Scientist: The target is a cyclic nucleotide-binding domain-containing protein from Mycobacteriaceae.

Its sequence is: MDVDIESNAEDARRLREFSAFDAFSDAELERVVEAAQRISQSVPWPLIREQTPSDACYILLRGEAGVYVGRDRIAVLRPGEVIGESALRRGKLRSATVTTTGPAEVLRIGRDDLARLLDEFPALRETMEATTARHVPVAQPPKPKPERSPLNASAPTEVVERFEQAAAAAGVSVGAALEDALTQWIDRNQ

The starting minibinder is: MKVIYINAPLEGPFTEEDMEFLIDLYEELEVLKKLEIELTEDGYKTYTFEFENGIIRIEVKKN

In silico complex, binder last:
């Protein structure tokens, strides 16, 4: 479609603006854009869900994304960064959730298309490996993340429903509200 | 009311745990205007997230 040709050229020029793609020829950038699906998001939304199979990687064109392990934001990603390549290539589960944090545009490259591109362009492989290393600091000591345990209990249905409604009215998750309630109870019973 | 359709790269089905993550995320980012959670007769929960510039509505099967 004629619109796709103009959009692809525009996306390729955008990628050229990022230093991560300095080693790419114009033809290589065009092939990357042709293999990708452009996705625009006007509100924050997850691109990658922790502990799920990897089927694609992403290149952030505009906006910002947050990297989360559980509920903890451990990194902020900016335009030009490649997201999720390492787990995709190695067939591993996603190690973190990656979500846009505002209006954003990304390029999505599926597993099969990425494999073909990596075989064809060694520079792309190096770029993706370098970006992945920056998002998972190897030399930093791991900050201990508090372990989380499930709590299995029951309460009258009416009470549970009221608790859920109160959490929603307060704009917090049920899990966060529960954690707060448990902490308060513990504090009072010391 | 403007409904935002997400070409979600994140594949469904969505779970209640996914919704709890979204609620926490949107609270942290301070972008959510309103959250409505409704139980349907078919045993689904419908989450309606209202933002300044749109609305996301997601159905999740109740556990």
């Amino acid at each position: 479609m004629d619109v796709d040709i103009e959009s692809n050229a525009e996306d390729a020029r955008r990628l050229r603006e990022f230093s991560a793609f300095d080693a790419f020829s114009d033809a290589e950038l065009e092939r990357v854009v042709e293999a990708a699906q452009r996705i625009s998001q006007s509100v924050p939304w997850p691109l990658i869900r922790e502990q799920t199979p990897s089927d694609a990687c992403y290149i952030l064109l505009r906006g910002e994304a947050g990297v989360y392990v559980g509920r903890d934001r451990i990194a902020v990603l900016r335009p030009g960064e490649v997201i999720g390549e390492s787990a995709l290539r190695r067939g591993k589960l996603r190690s973190a959730t990656v979500t846009t944090t505002g209006p954003a545009e990304v390029l999505r490259i599926g597993r099969d298309d990425l494999a073909r591109l990596l075989d064809e362009f060694p520079a792309l492989r190096e770029t993706m490996e370098a970006t992945t290393a920056r998002h998972v600091p190897v030399a930093q000591p791991p900050k201990p993340k508090p372990e989380r345990s499930p709590l299995n209990a029951s309460a009258p249905t009416e009470v549970v429903e009221r608790f859920e409604q109160a959490a929603a009215a307060a704009g917090v998750s049920v899990g966060a509200a529960l954690e707060d309630a448990l902490t308060q109870w513990i504090d009072r019973n010391q | 009311m403007k409904v935002i359709y997400i070409n979600a790269p994140l594949e469904g089905p969505f779970t209640e745990e996914d919704m709890e993550f979204l609620i926490d995320l949107y609270e942290e980012l301070e972008v959510l205007k309103k959250l409505e959670i409704e139980l349907t007769e078919d045993g689904y929960k419908t989450y309606t997230f209202e933002f300044e510039n749109g609305i996301i509505r997601i159905e999740v099967k109740k556990n």

All structures and outcomes here are computed predictions rather than measurements, so real binding may differ.

Does Ile6Arg in the binder favour binding or disfavour it?

Colleague: Neither, the prediction suggests, so the starting design remains our reference. Ile6, in a binder loop, rests against the target's Trp45. Arginine gives up that hydrophobic contact and only grazes target Gln41. Meanwhile, binder Leu39 gains a contact with target Gln165, which may offset the loss.

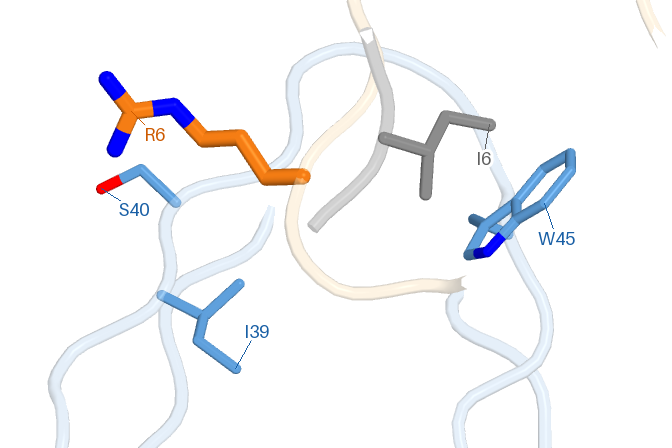
Ile6Arg, with the old side chain in gray, the new one in orange, and target Ile39, Ser40 and Trp45 in blue. Dashes in these pictures mark polar contacts in a single prediction; the text follows the consensus of the predictions, so the two can differ.

Scientist: How does binding shift, if at all, with Pro9Phe?

Colleague: It is predicted to shift downward, so we keep proline. This loop residue only brushes target Tyr58, while phenylalanine finds no lasting partner and the binder sits differently on the target. Proline restricts the backbone, so it may contribute by shaping the loop.

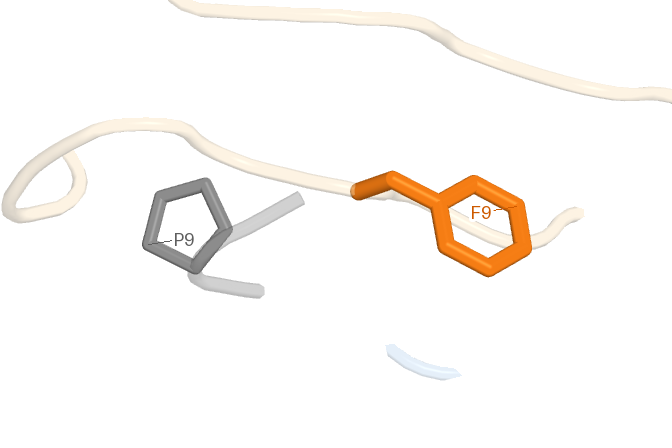
Pro9Phe, with the two binders superimposed and no target residue close enough to draw.

Scientist: Which bin does Glu27Phe belong in: stronger binder, weaker binder or no change?

Colleague: No change, as modelled, and the reference stands. Glu27, in the binder's first helix, has no consistent contact with the target. Phenylalanine reaches target Gly171, but laying a ring against that residue apparently adds little.

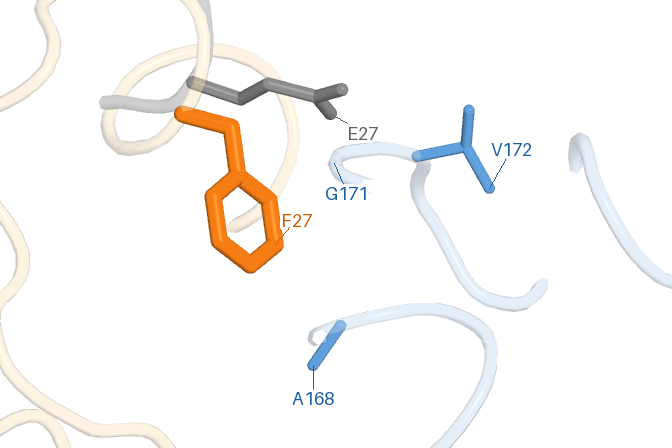
Glu27Phe, shown with target Ala168, Gly171 and Val172.

Scientist: Does the Leu10Ser mutant outperform the reference at binding?

Colleague: No, they are predicted to perform alike, and leucine stays. From its loop, Leu10 lies against target Pro46 and Arg49, and the small, polar serine holds neither contact. Binder Phe21 picks up target Thr99, possibly compensating.

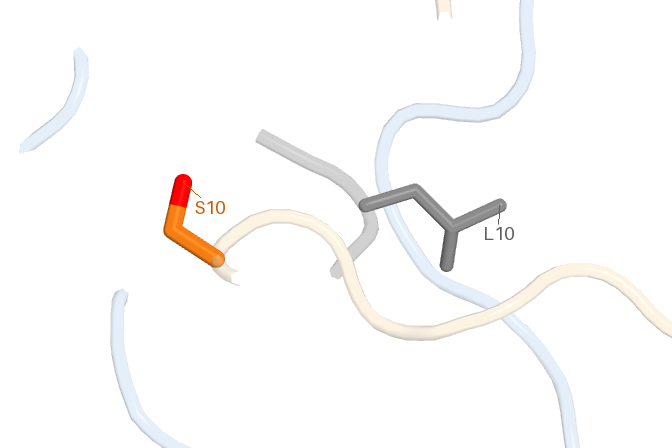
Leu10Ser, with the two binders superimposed and no target residue within drawing range.

Scientist: Is Tyr26Val an improvement in binding?

Colleague: No, it is a large predicted regression, so we keep tyrosine. Tyr26, in the first helix, both presses against target Pro44 and hydrogen-bonds to its backbone. The mutant cannot be placed on the target with any confidence. Valine has neither the ring nor the hydroxyl, so it probably removes an anchor, although this mutation cannot tell us which feature matters more.

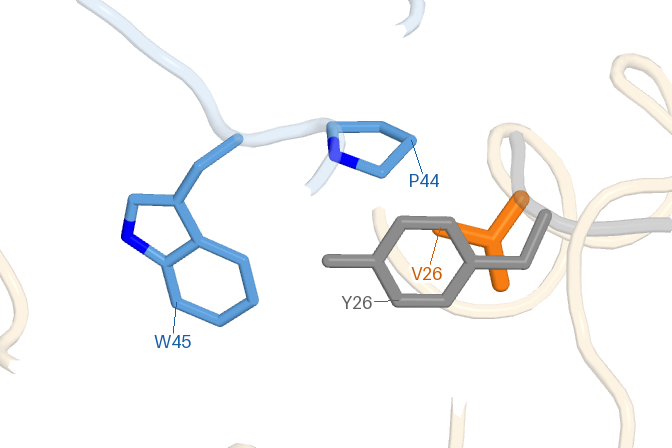
Tyr26Val, shown with target Pro44 and Trp45.

Scientist: Does Asn7Ser work for binding or against it?

Colleague: For it, according to the prediction, and this mutant becomes the reference. Asn7 is a loop residue that just skims target Ile39. Serine has no stable target contact, and binder Asp18 loses its packing against target Arg49. The contacts don't explain the gain; perhaps the smaller side chain suits the loop's shape.

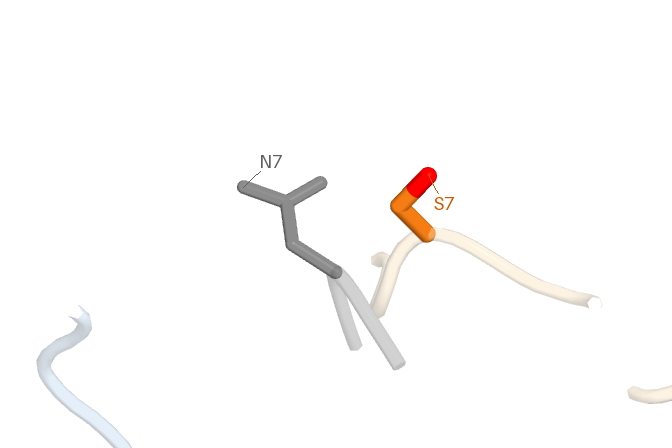
Asn7Ser, with no target residue near enough to show.

Scientist: With Ser7 in place, which way does Leu10Ser move binding, if at all?

Colleague: Sharply downward in the prediction, so it is not carried forward. Leu10 has no persistent target contact in this reference, yet the mutant has no reliable placement. Lost contacts cannot account for that, though leucine might support the loop itself. The same mutation was neutral in the starting design, so tolerance can depend on the surrounding sequence.

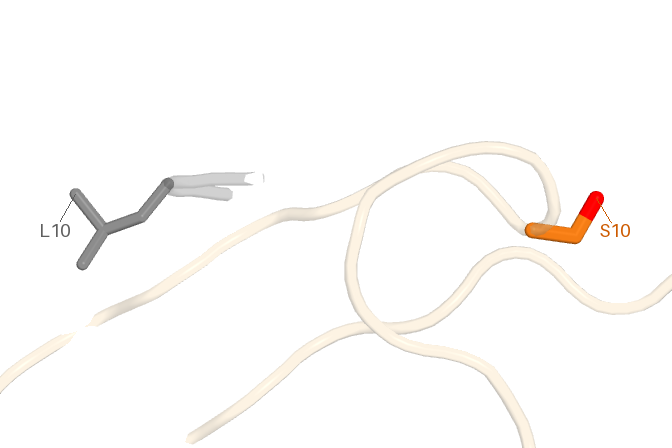
Leu10Ser overlaid on the reference pose, with no target residue close enough to draw.

Scientist: And how would you class Pro9Phe on this reference: stronger, weaker or unchanged?

Colleague: A much weaker binder, as computed, so proline stays again. Pro9 makes no regular contact with the target here, and with phenylalanine the binder's position becomes uncertain. Losing ground in both backgrounds fits the idea that proline helps set the loop's conformation.

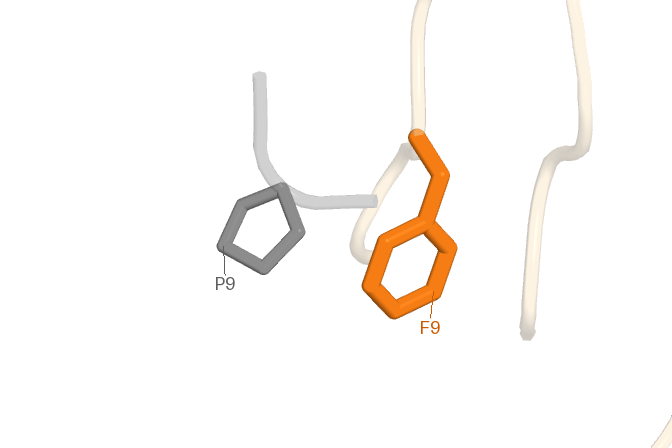
Pro9Phe overlaid on the reference pose, with no target residue in drawing range.

Scientist: Does Ile6Arg, combined with Ser7, outperform the reference?

Colleague: No, it is expected to underperform badly, and we keep isoleucine. Ile6 still leans on target Trp45, whereas the arginine mutant yields no trustworthy arrangement. A charged side chain may be a poor substitute in that hydrophobic contact. The starting design tolerated it, perhaps through compensation that this one cannot manage.

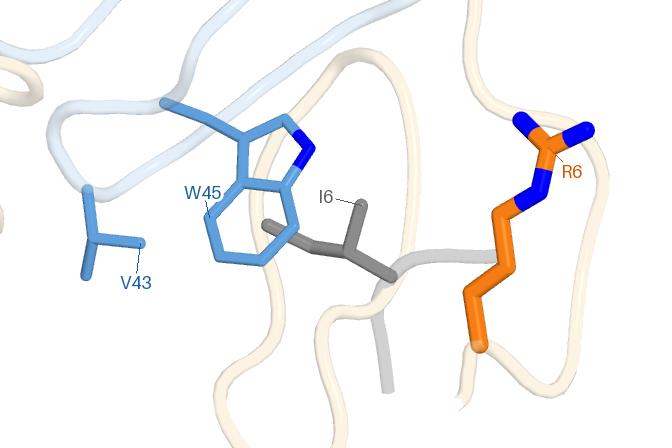
Ile6Arg overlaid on the reference pose, with target Val43 and Trp45.

Scientist: Does Ile4Thr improve binding to the target?

Colleague: No, the prediction is a large regression, and the reference holds. Ile4, in a loop, only grazes target Ser42 here, although it lay against target Val43 in the starting design. With threonine, it is unclear where the binder sits. Such a light contact hardly explains so large an effect, but a smaller, more polar side chain may disturb the binder's own hydrophobic packing.

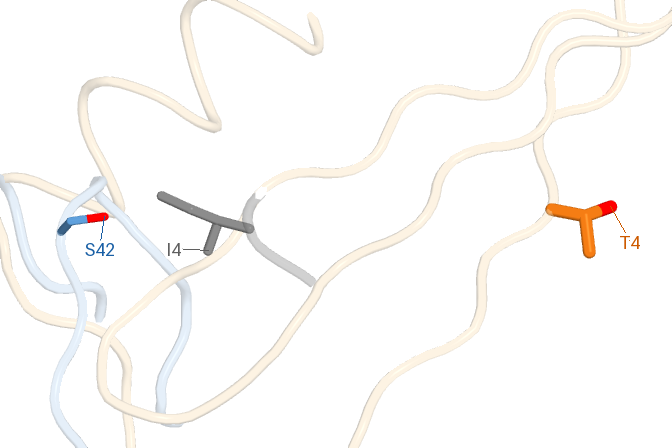
Ile4Thr overlaid on the reference pose, with target Ser42.

Scientist: Is Leu29Val favourable or unfavourable for binding?

Colleague: Strongly unfavourable, as modelled, so leucine is retained. Leu29, in the first helix, fits against target Pro44 and Thr101. Valine scarcely reaches either, and the binder shifts. Both side chains are hydrophobic, so leucine's extra length probably matters. Valine's branching next to the backbone also tends to suit helices less well.

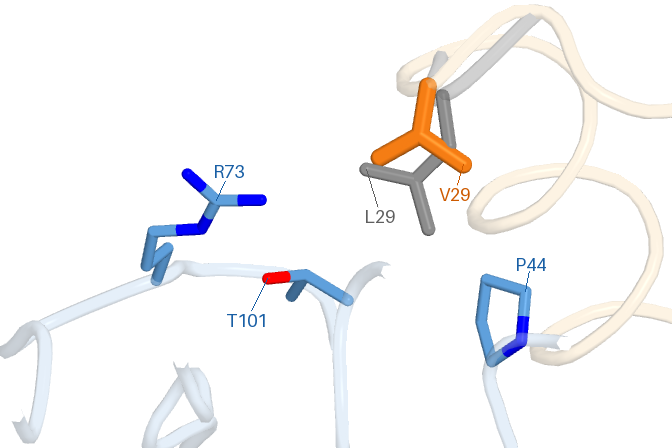
Leu29Val, with the two binders superimposed beside target Pro44, Arg73 and Thr101.

Scientist: Can you tell me whether binding shifts with Phe14Ile, and how?

Colleague: It is predicted to shift far upward, giving a new reference with both Ser7 and Ile14. In its loop, Phe14 lay against target Trp45, whereas isoleucine merely brushes target Arg49. The gains appear elsewhere. Binder Ser7 now hydrogen-bonds to target Gln41, including through its backbone, and binder Ala8 settles against target Ile39, although binder Ile56 loses contact with target Val43. My inference is that removing the bulky ring lets the loop fit more closely along the target's strand.

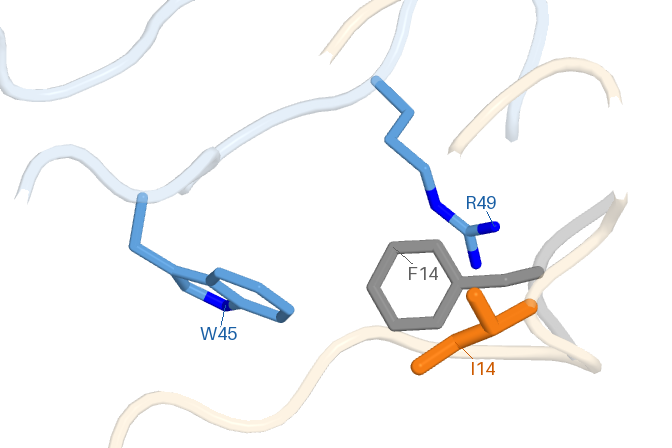
Phe14Ile, shown with target Trp45 and Arg49.

Scientist: Sort Ile6Ala for me: stronger binder, weaker binder or no change?

Colleague: A far weaker binder by prediction, so Ile6 stays. Its contact with target Trp45 disappears with alanine. The binder also loses Ile4's packing against target Val43, a hydrogen bond from Ser7 to target Gln41, and another from Asn53 to target Ser42. Binder Glu11 gains a hydrogen bond to target Asp55's backbone and a salt bridge with target Arg94, and binder Asp18 packs against target Arg49, but these apparently don't compensate. In this background, isoleucine's bulk may keep neighbouring contacts in place.

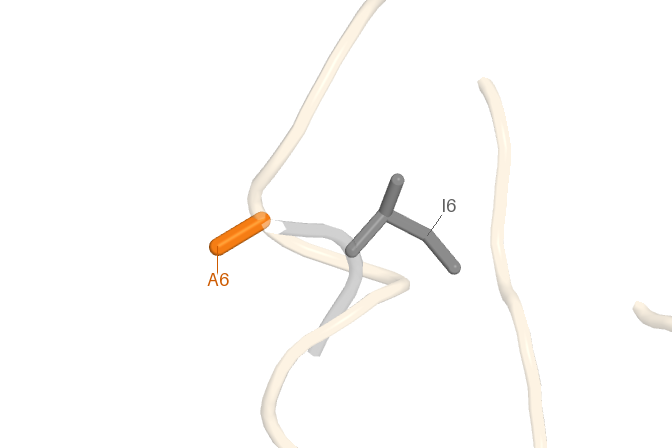
Ile6Ala, with the two binders superimposed and no target residue near enough to show.

Scientist: Does the Phe51Arg mutant bind better than the reference?

Colleague: No, its computed binding is far poorer, and we keep phenylalanine. Phe51, in the binder's second strand, sits against target Val43. With arginine, no dependable pose emerges. Valine offers nothing to pair with a charge, so this spot probably needs a nonpolar partner, though the ring could also support the binder's fold.

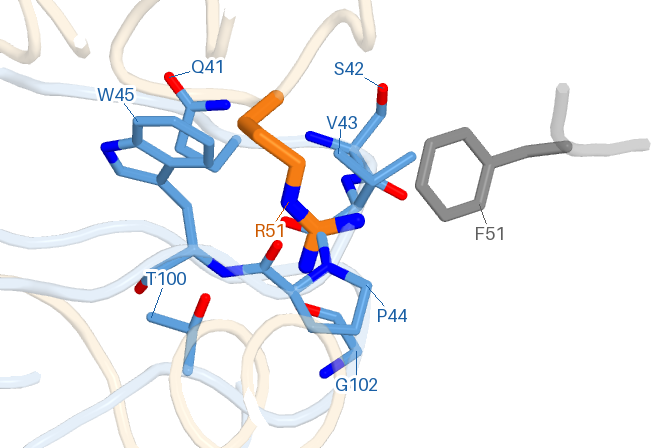
Phe51Arg overlaid on the reference pose, with target residues including Ser42, Val43, Pro44 and Trp45.

Scientist: With both Ser7 and Ile14 present, does Leu10Ser represent an improvement?

Colleague: No, a large regression is predicted, and the reference is unchanged. Leu10 now nestles against target Trp45, Pro46 and Arg49. Serine instead hydrogen-bonds to target Asp55 and Arg108. Binder Asp18 gains packing against target Arg49, but binder Ala8 leaves target Ile39, and hydrogen bonds from binder Ser7 and Glu28 to target Gln41 and Tyr68, respectively, are lost. The new polar contacts seem a poor trade for leucine's packing here, even though the starting design could do without it.

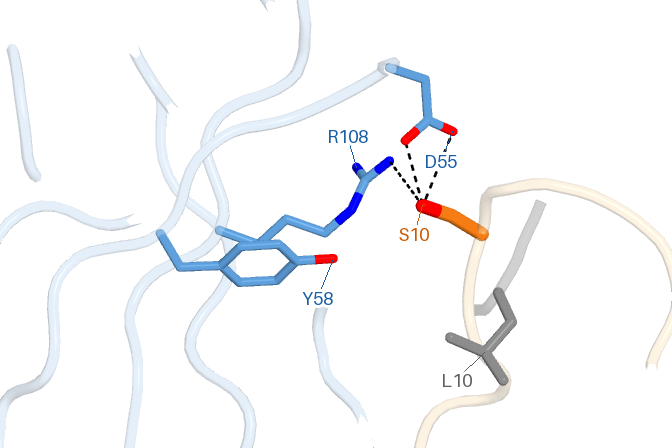
Leu10Ser, with the two binders superimposed beside target Asp55, Tyr58 and Arg108.

Scientist: Does Ile58Val favour or disfavour binding?

Colleague: It disfavours it in the prediction, so isoleucine remains. Ile58, in the binder's third strand, contacts target Trp45, and so does valine. However, binder Ser7 loses its hydrogen bonds to target Gln41, and binder Asn53 its bond to target Ser42, while binder Asp18 and Ile56 gain packing against target Arg49 and Val43, respectively. Trimming the side chain may change how the binder sits just enough to disrupt those bonds.

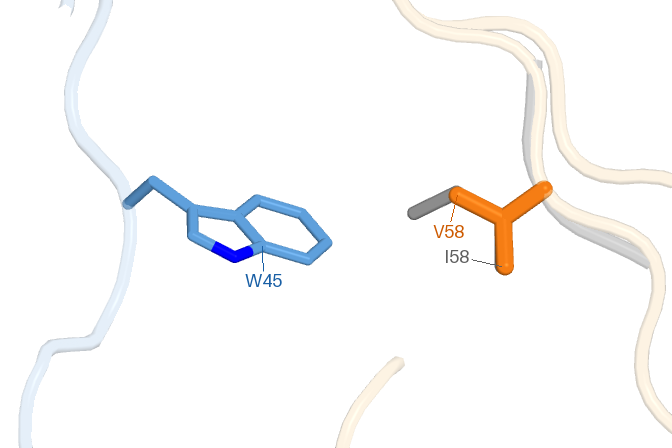
Ile58Val, with the two binders superimposed beside target Trp45.

Scientist: Which design comes out best overall?

Colleague: The one carrying Asn7Ser and Phe14Ile. It is predicted to bind far better than the starting design, and its interface is modelled with confidence.

Its sequence is: MKVIYISAPLEGPITEEDMEFLIDLYEELEVLKKLEIELTEDGYKTYTFEFENGIIRIEVKKN

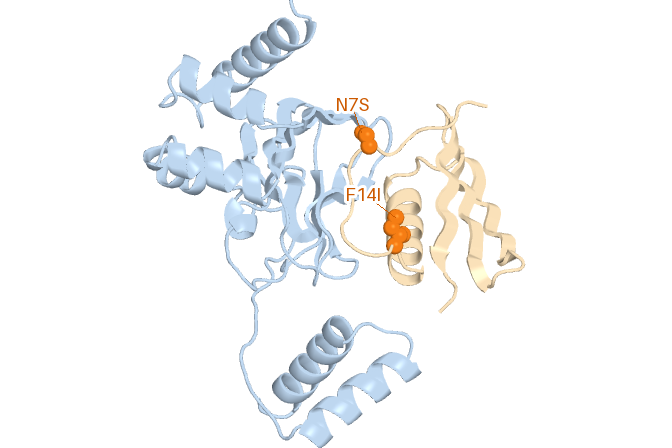
The whole final complex, with the target in pale blue, the binder in pale orange, and the Ser7 and Ile14 side chains as orange spheres.

Scientist: So what does this target want from a binder?

Colleague: The predictions favour hydrophobic cover for the target's stretch from Val43 to Pro46. Binder Ile4 and Phe51 meet Val43, while Ile6, Leu10, Leu22, Ile56 and Ile58 gather around Trp45. At target Pro44, they favour the reach of binder Leu29 and the ring and hydroxyl of Tyr26.

In the binder's loop, they prefer serine at 7, proline at 9 and isoleucine over phenylalanine at 14, a combination that comes with hydrogen bonds to target Gln41. Binder Asp18, Asp24 and Glu28 form salt bridges with target Arg49, Arg71 and Arg73, respectively, so acidic side chains look suitable there, although no mutant tests them.

The predictions argue against shortening the hydrophobic anchors or making them polar or charged, even where an earlier design tolerated it. They also give no reward for adding phenylalanine at 9 or 27. What they favour is close nonpolar packing around target Trp45 that leaves the neighbouring hydrogen bonds intact.